# Fitting a nanobody to a helical patch on a Nocardia AMP-binding enzyme

This site on an AMP-binding enzyme from Nocardia mixes two kinds of chemistry. Alanines, leucines, a proline and a tryptophan offer nonpolar surface, but among them sit threonines and glutamates, whose polar groups are costly to bury without a partner. A binder has to cover the first kind while accommodating the second. All structures and binding effects here are computed estimates that experiments would have to confirm.

Target sequence: DFQVKFRGQRIELGEIEAALLALPMVSQAVALVTGSALGDQLVAYAVPTPGNEIDPEWLRATLAETLPAYMVPAIVVALDAFPL

Starting nanobody: QVQLQESGGGLVQAGGSLRLSCAASGYPISRYIMGWYRQAPGKEREFVAAISLGGLPAYADSVKGRFTISRDNAKNTVYLQMNSLKPEDTAVYYCAALRIGREILLYWGQGTQVTVSS

Numbering is sequential along each chain, with no antibody scheme. Initially, the binder's CDR2 meets target Trp58 and Glu65, its CDR3 covers target Ala18, Ala19, Ala22 and Thr66, and its framework touches the target loops around Pro24 and Asn52. Each design modifies the baseline, meaning the best design so far.

## 1. L53I and A58P

Judged against the baseline, this CDR2 variant's predicted hold is far looser. Binder Leu53 originally lies against target Glu65 and hydrogen-bonds to it through the backbone, while binder Ala58 rests on target Trp58. No reliable pose emerges afterward. Proline might distort the backbone, but the replacements cannot be judged separately, and both are dropped.

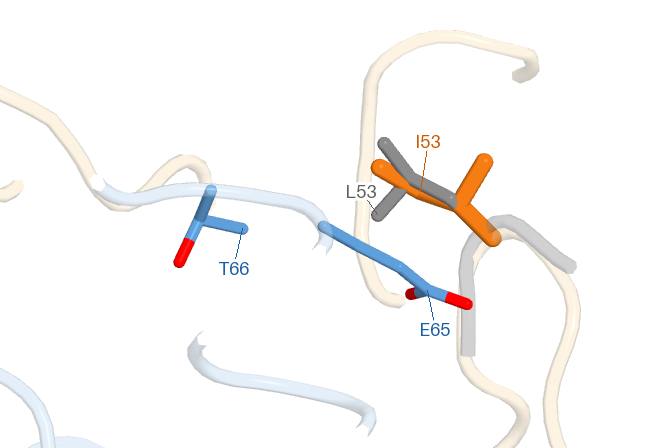
L53I near target Glu65 and Thr66, with the old side chain gray, the new one orange and target residues blue. In every panel, a dashed line is a polar contact in that particular model; a bond that most other predictions lack is treated as absent in the text.

## 2. S52D

Carrying S52D, the binder is expected to attach less firmly. In CDR2, Ser52 touches target Trp58 and hydrogen-bonds to Glu65. Aspartate contacts both and bonds to target Thr62 instead, but brings negative charge close to Glu65. That repulsion may outweigh the added packing, and some framework contacts with target Gly51 and Asn52 also disappear. The baseline stands.

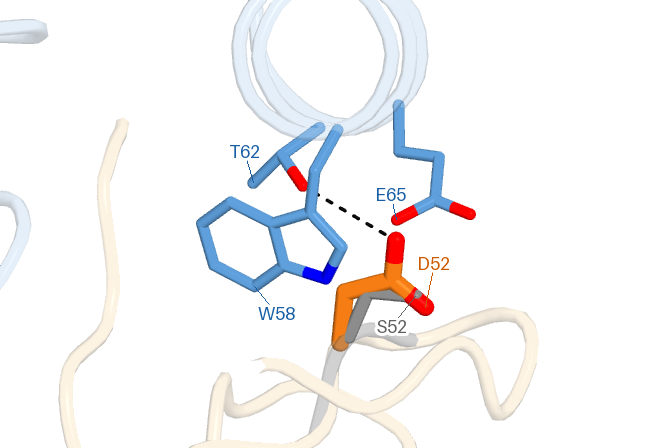
S52D beside target Trp58, Thr62 and Glu65.

## 3. L53D and I104D

L53D with I104D is predicted to impair binding severely. Binder Leu53 lies against target Glu65, and Ile104 in CDR3 covers target Ala18 and Ala22. The variant cannot be placed confidently. An acid beside a glutamate and a charge against methyl groups are both plausible penalties, and neither replacement is kept.

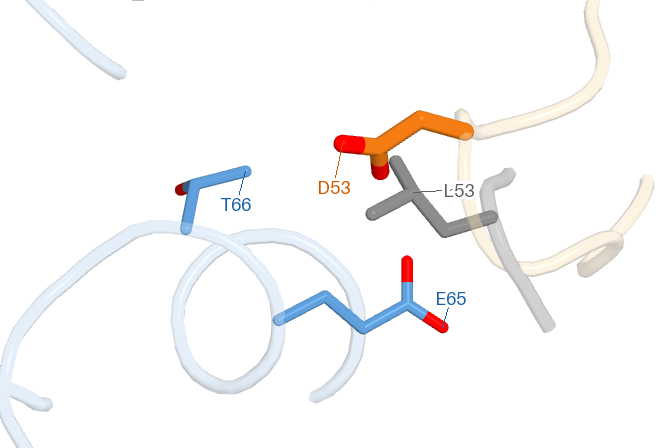
L53D near target Glu65 and Thr66.

## 4. L98F

Relative to the baseline, the modelled grip with L98F is far weaker. Leu98 in CDR3 sits against target Ala22, and the phenylalanine version yields no trustworthy pose. A larger, rigid ring may fit poorly where leucine's branched tip rests, so leucine stays.

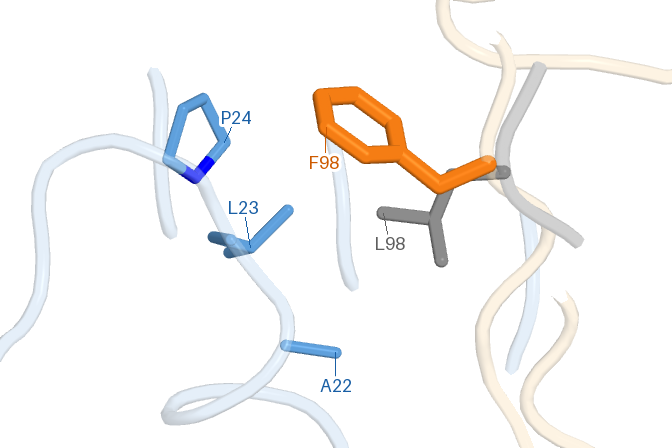
L98F beside target Ala22, Leu23 and Pro24.

## 5. S52Y and I100Y

With S52Y and I100Y, the binder is predicted to attach much less firmly. Binder Ser52 meets target Trp58 and Glu65, while Ile100 in CDR3 touches target Ala19 and Thr66. Either tyrosine could crowd its surroundings, but without a dependable pose that remains a guess. The pair is discarded.

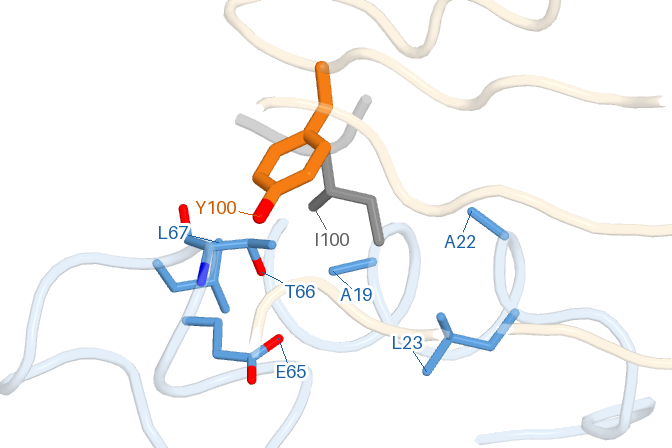
I100Y, with the variant laid onto the earlier pose, near target Ala19, Leu23 and Thr66.

## 6. S52N

S52N is predicted to improve binding. Where serine touches target Trp58 and bonds to Glu65, asparagine nestles against Trp58, Thr62 and Glu65 and bonds to Thr62. Elsewhere, binder Ile104 loses target Ala18.

Aspartate makes the same local contacts with the opposite outcome, which suggests that this shape helps provided it is neutral beside the glutamate. S52N enters the baseline.

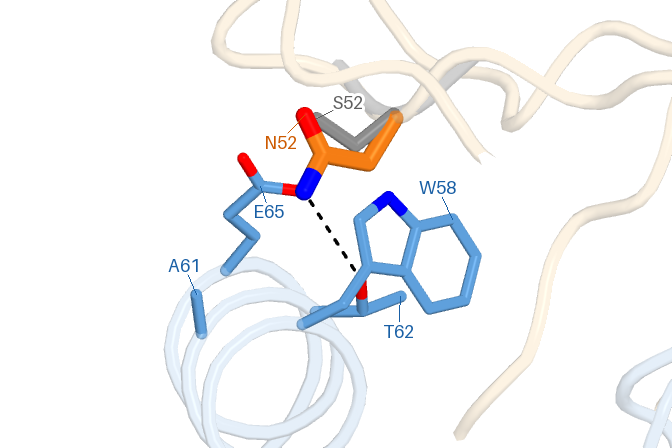
S52N among target Trp58, Ala61, Thr62 and Glu65.

## 7. L56T

Against the new baseline, the L56T variant's computed hold is about the same. This CDR2 position keeps its backbone hydrogen bond to target Trp58, which threonine now also leans on. Binder Ile100 gains target Leu23, and binder Ile104 regains target Ala18. These additions bring no clear benefit, so leucine remains.

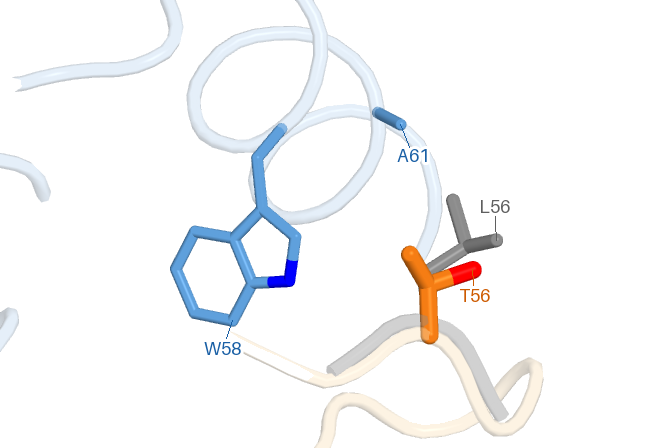
L56T next to target Trp58 and Ala61.

## 8. N52L and A58S

Bearing N52L and A58S, the binder is expected to attach far less firmly. Both binder positions touch target Trp58 in the baseline, but the variant has no convincing pose. Leucine cannot reproduce asparagine's hydrogen bond to target Thr62, and serine adds polarity beside the tryptophan. Either could hurt, and neither is retained.

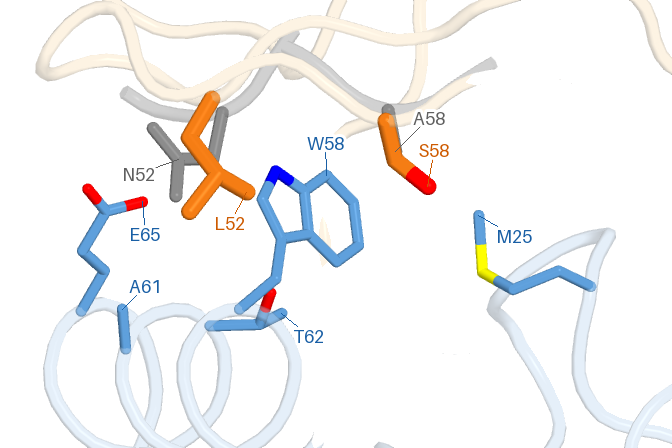
N52L and A58S with target Met25, Trp58, Thr62 and Glu65.

## 9. L98F

L98F, now alongside S52N, is predicted to impair binding. Binder Leu98 here contacts target Ala22 and Leu23, whereas phenylalanine touches Pro24 instead. Binder Phe47 also loses target Asn52. As in design 4, the ring seems a poor match for leucine's space, and the baseline is unchanged.

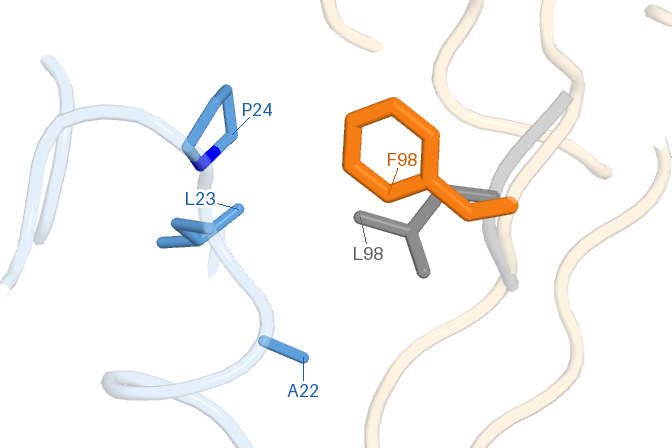
L98F with target Ala22, Leu23 and Pro24.

## 10. L53I and L105P

Compared with the baseline, this pair's predicted hold is far looser. Binder Leu53 engages target Glu65, while Leu105 in CDR3 has no steady target contact. The variant's placement is too uncertain to read. Proline could reshape CDR3 without touching the target, though its effect is not isolated. Both replacements are dropped.

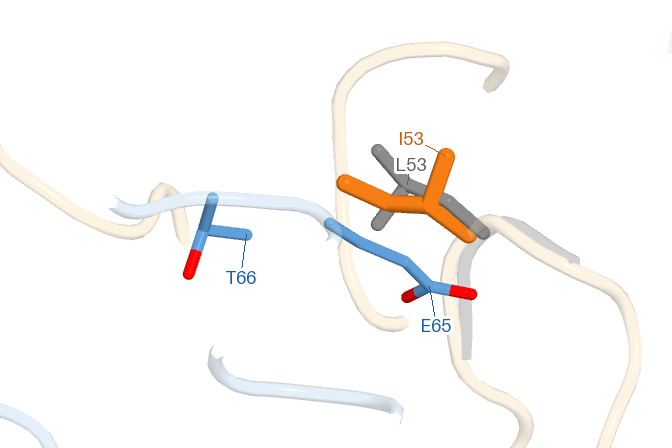
L53I near target Glu65 and Thr66, with the variant laid onto the earlier pose.

## 11. G54S

With G54S, the binder is expected to attach about as firmly. Gly54 in CDR2 already bonds to target Glu65 through its backbone, and serine adds a side-chain hydrogen bond. Framework contacts around target Gly51 and Asn52 also shift. The new bond may merely replace one with water, and glycine stays.

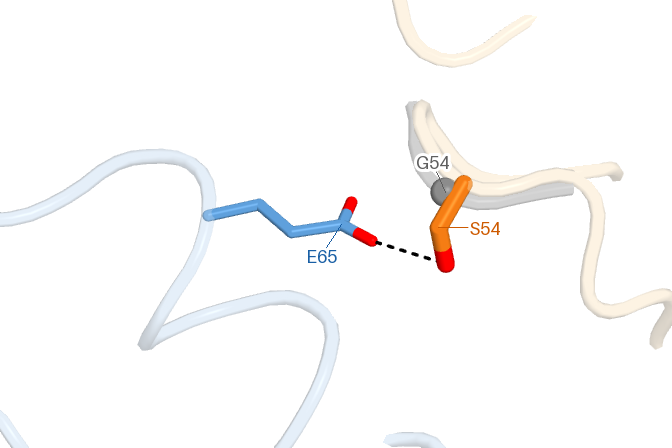
G54S beside target Glu65.

## 12. L53Y and P57Q

Together, these CDR2 replacements are predicted to impair binding greatly. Binder Tyr53 touches target Glu65 and Thr66 but lacks leucine's backbone bond to Glu65, and binder Asn52 loses its Glu65 contact too. Binder position 57 only grazes target Trp58 either way. The ring or the loss of proline's rigidity may displace the loop, and the pair is discarded.

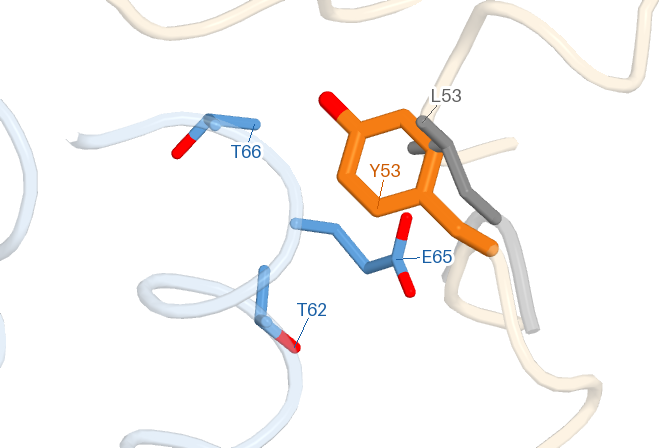
L53Y near target Thr62, Glu65 and Thr66.

## 13. L56K and I100R

Next to the baseline, this variant's modelled grip is much weaker. Binder Lys56 keeps the backbone bond to target Trp58, and binder Arg100 still touches target Ala19 and Thr66. Neither new charge finds a salt bridge, while framework Lys64 loses its bridge to target Glu53 and framework Asp61 its backbone bond to target Gly51. Partly burying an unpaired charge is one possible cost. Neither replacement is kept.

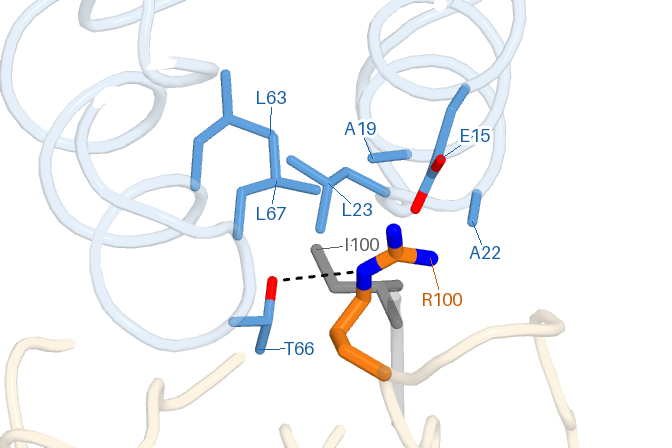
I100R among target Glu15, Ala19, Leu23, Leu63 and Thr66.

## 14. A50V and L53I

Carrying A50V and L53I, the binder is predicted to attach more firmly. In CDR2, Val50 keeps alanine's contact with target Trp58 and also reaches Pro24, while binder Ile53 preserves leucine's interactions with target Glu65. Binder Asn52 gains a hydrogen bond to Glu65, binder Asp61 gains a backbone bond to target Asn52, and binder Ile100 trades packing against target Thr66 for a backbone bond.

Valine may fill a small nonpolar gap, but the credit belongs to the pair, and both join the baseline. Since Ile53 is tolerated here, the prolines become likelier culprits in designs 1 and 10.

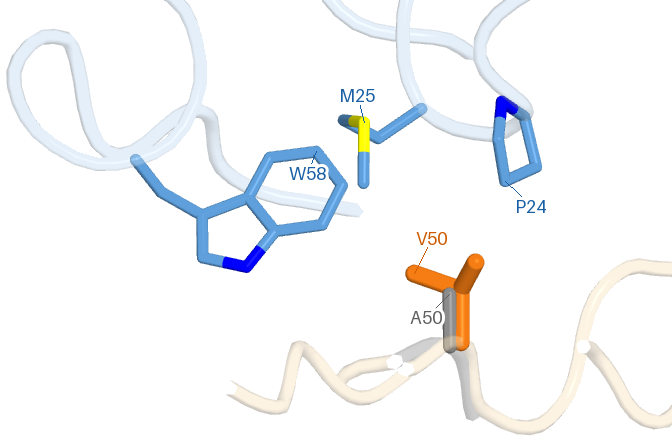
A50V with target Pro24, Met25 and Trp58.

## 15. P57R and I104W

P57R with I104W is expected to impair binding sharply. Binder position 57 still only brushes target Trp58, and binder Trp104 touches target Ala22 as isoleucine does. Binder Ile100 reverts from bonding with target Thr66 to resting against it. These modest changes do not explain so large a loss, and the baseline stands.

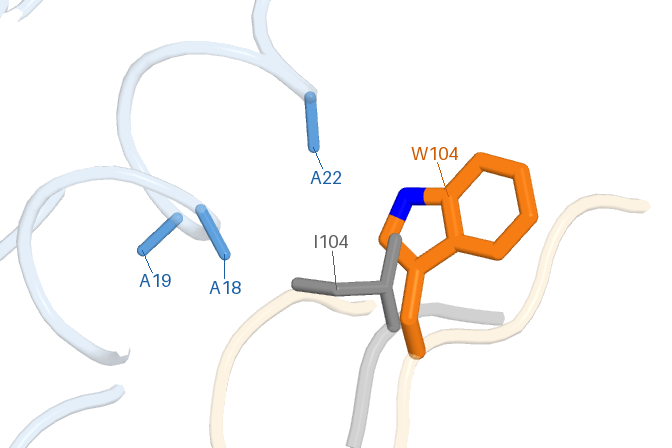
I104W near target Ala18, Ala19 and Ala22.

## 16. L56G and R99L

Judged against the baseline, this variant's predicted hold is roughly unchanged. Binder Gly56 retains the backbone bond to target Trp58, suggesting that leucine's side chain is dispensable, and CDR3 position 99 has no steady contact before or after. CDR3 gains some packing, while hydrogen bonds to target Glu65 and Thr66 and binder Arg102's salt bridge to target Glu15 are lost. The replacements are not carried forward.

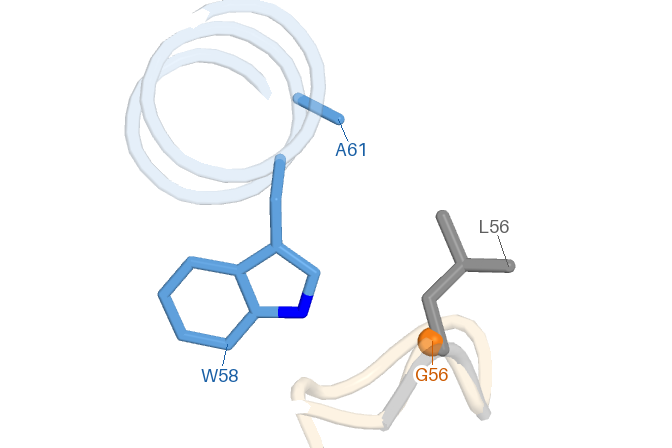
L56G beside target Trp58 and Ala61.

## What this target wants from a binder

The best overall is design 14, carrying A50V, S52N and L53I. It has a confidently modelled interface and is predicted to bind far better than the start.

Final sequence: QVQLQESGGGLVQAGGSLRLSCAASGYPISRYIMGWYRQAPGKEREFVAVINIGGLPAYADSVKGRFTISRDNAKNTVYLQMNSLKPEDTAVYYCAALRIGREILLYWGQGTQVTVSS

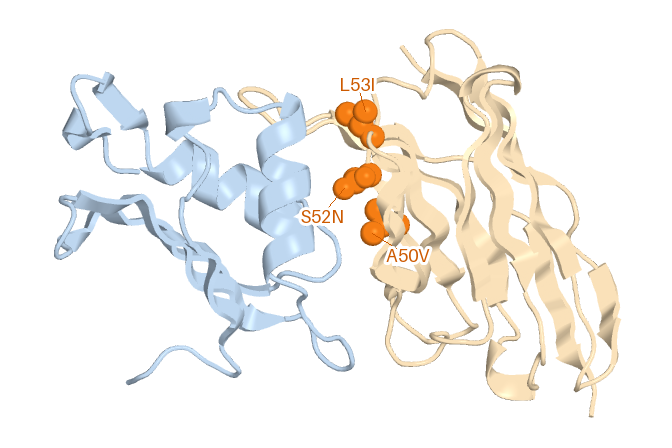
The final complex, with the target pale blue, the binder pale orange and side chains that differ from the start as orange spheres.

The predictions favor a CDR2 fitted closely around target Trp58, Thr62 and Glu65. The clearest preference is for a neutral, hydrogen-bonding asparagine at binder position 52. Binder Val50 and Ile53 are favored together, with Ala58 retained against the tryptophan. Binder positions 53, 54 and 56 supply backbone hydrogen bonds, and the latter two tolerate some small neutral alternatives.

In CDR3, the predictions favor aliphatic Leu98, Ile100 and Ile104 over the target's alanine-rich helix, while framework Tyr37 and Phe47 cover target Pro24. They argue directly against aspartate at binder position 52 and phenylalanine at 98. Less certainly, because the evidence comes from paired replacements, they discourage new prolines, bulky aromatics at binder positions 52, 53, 100 and 104, and charges in place of the nonpolar contact residues.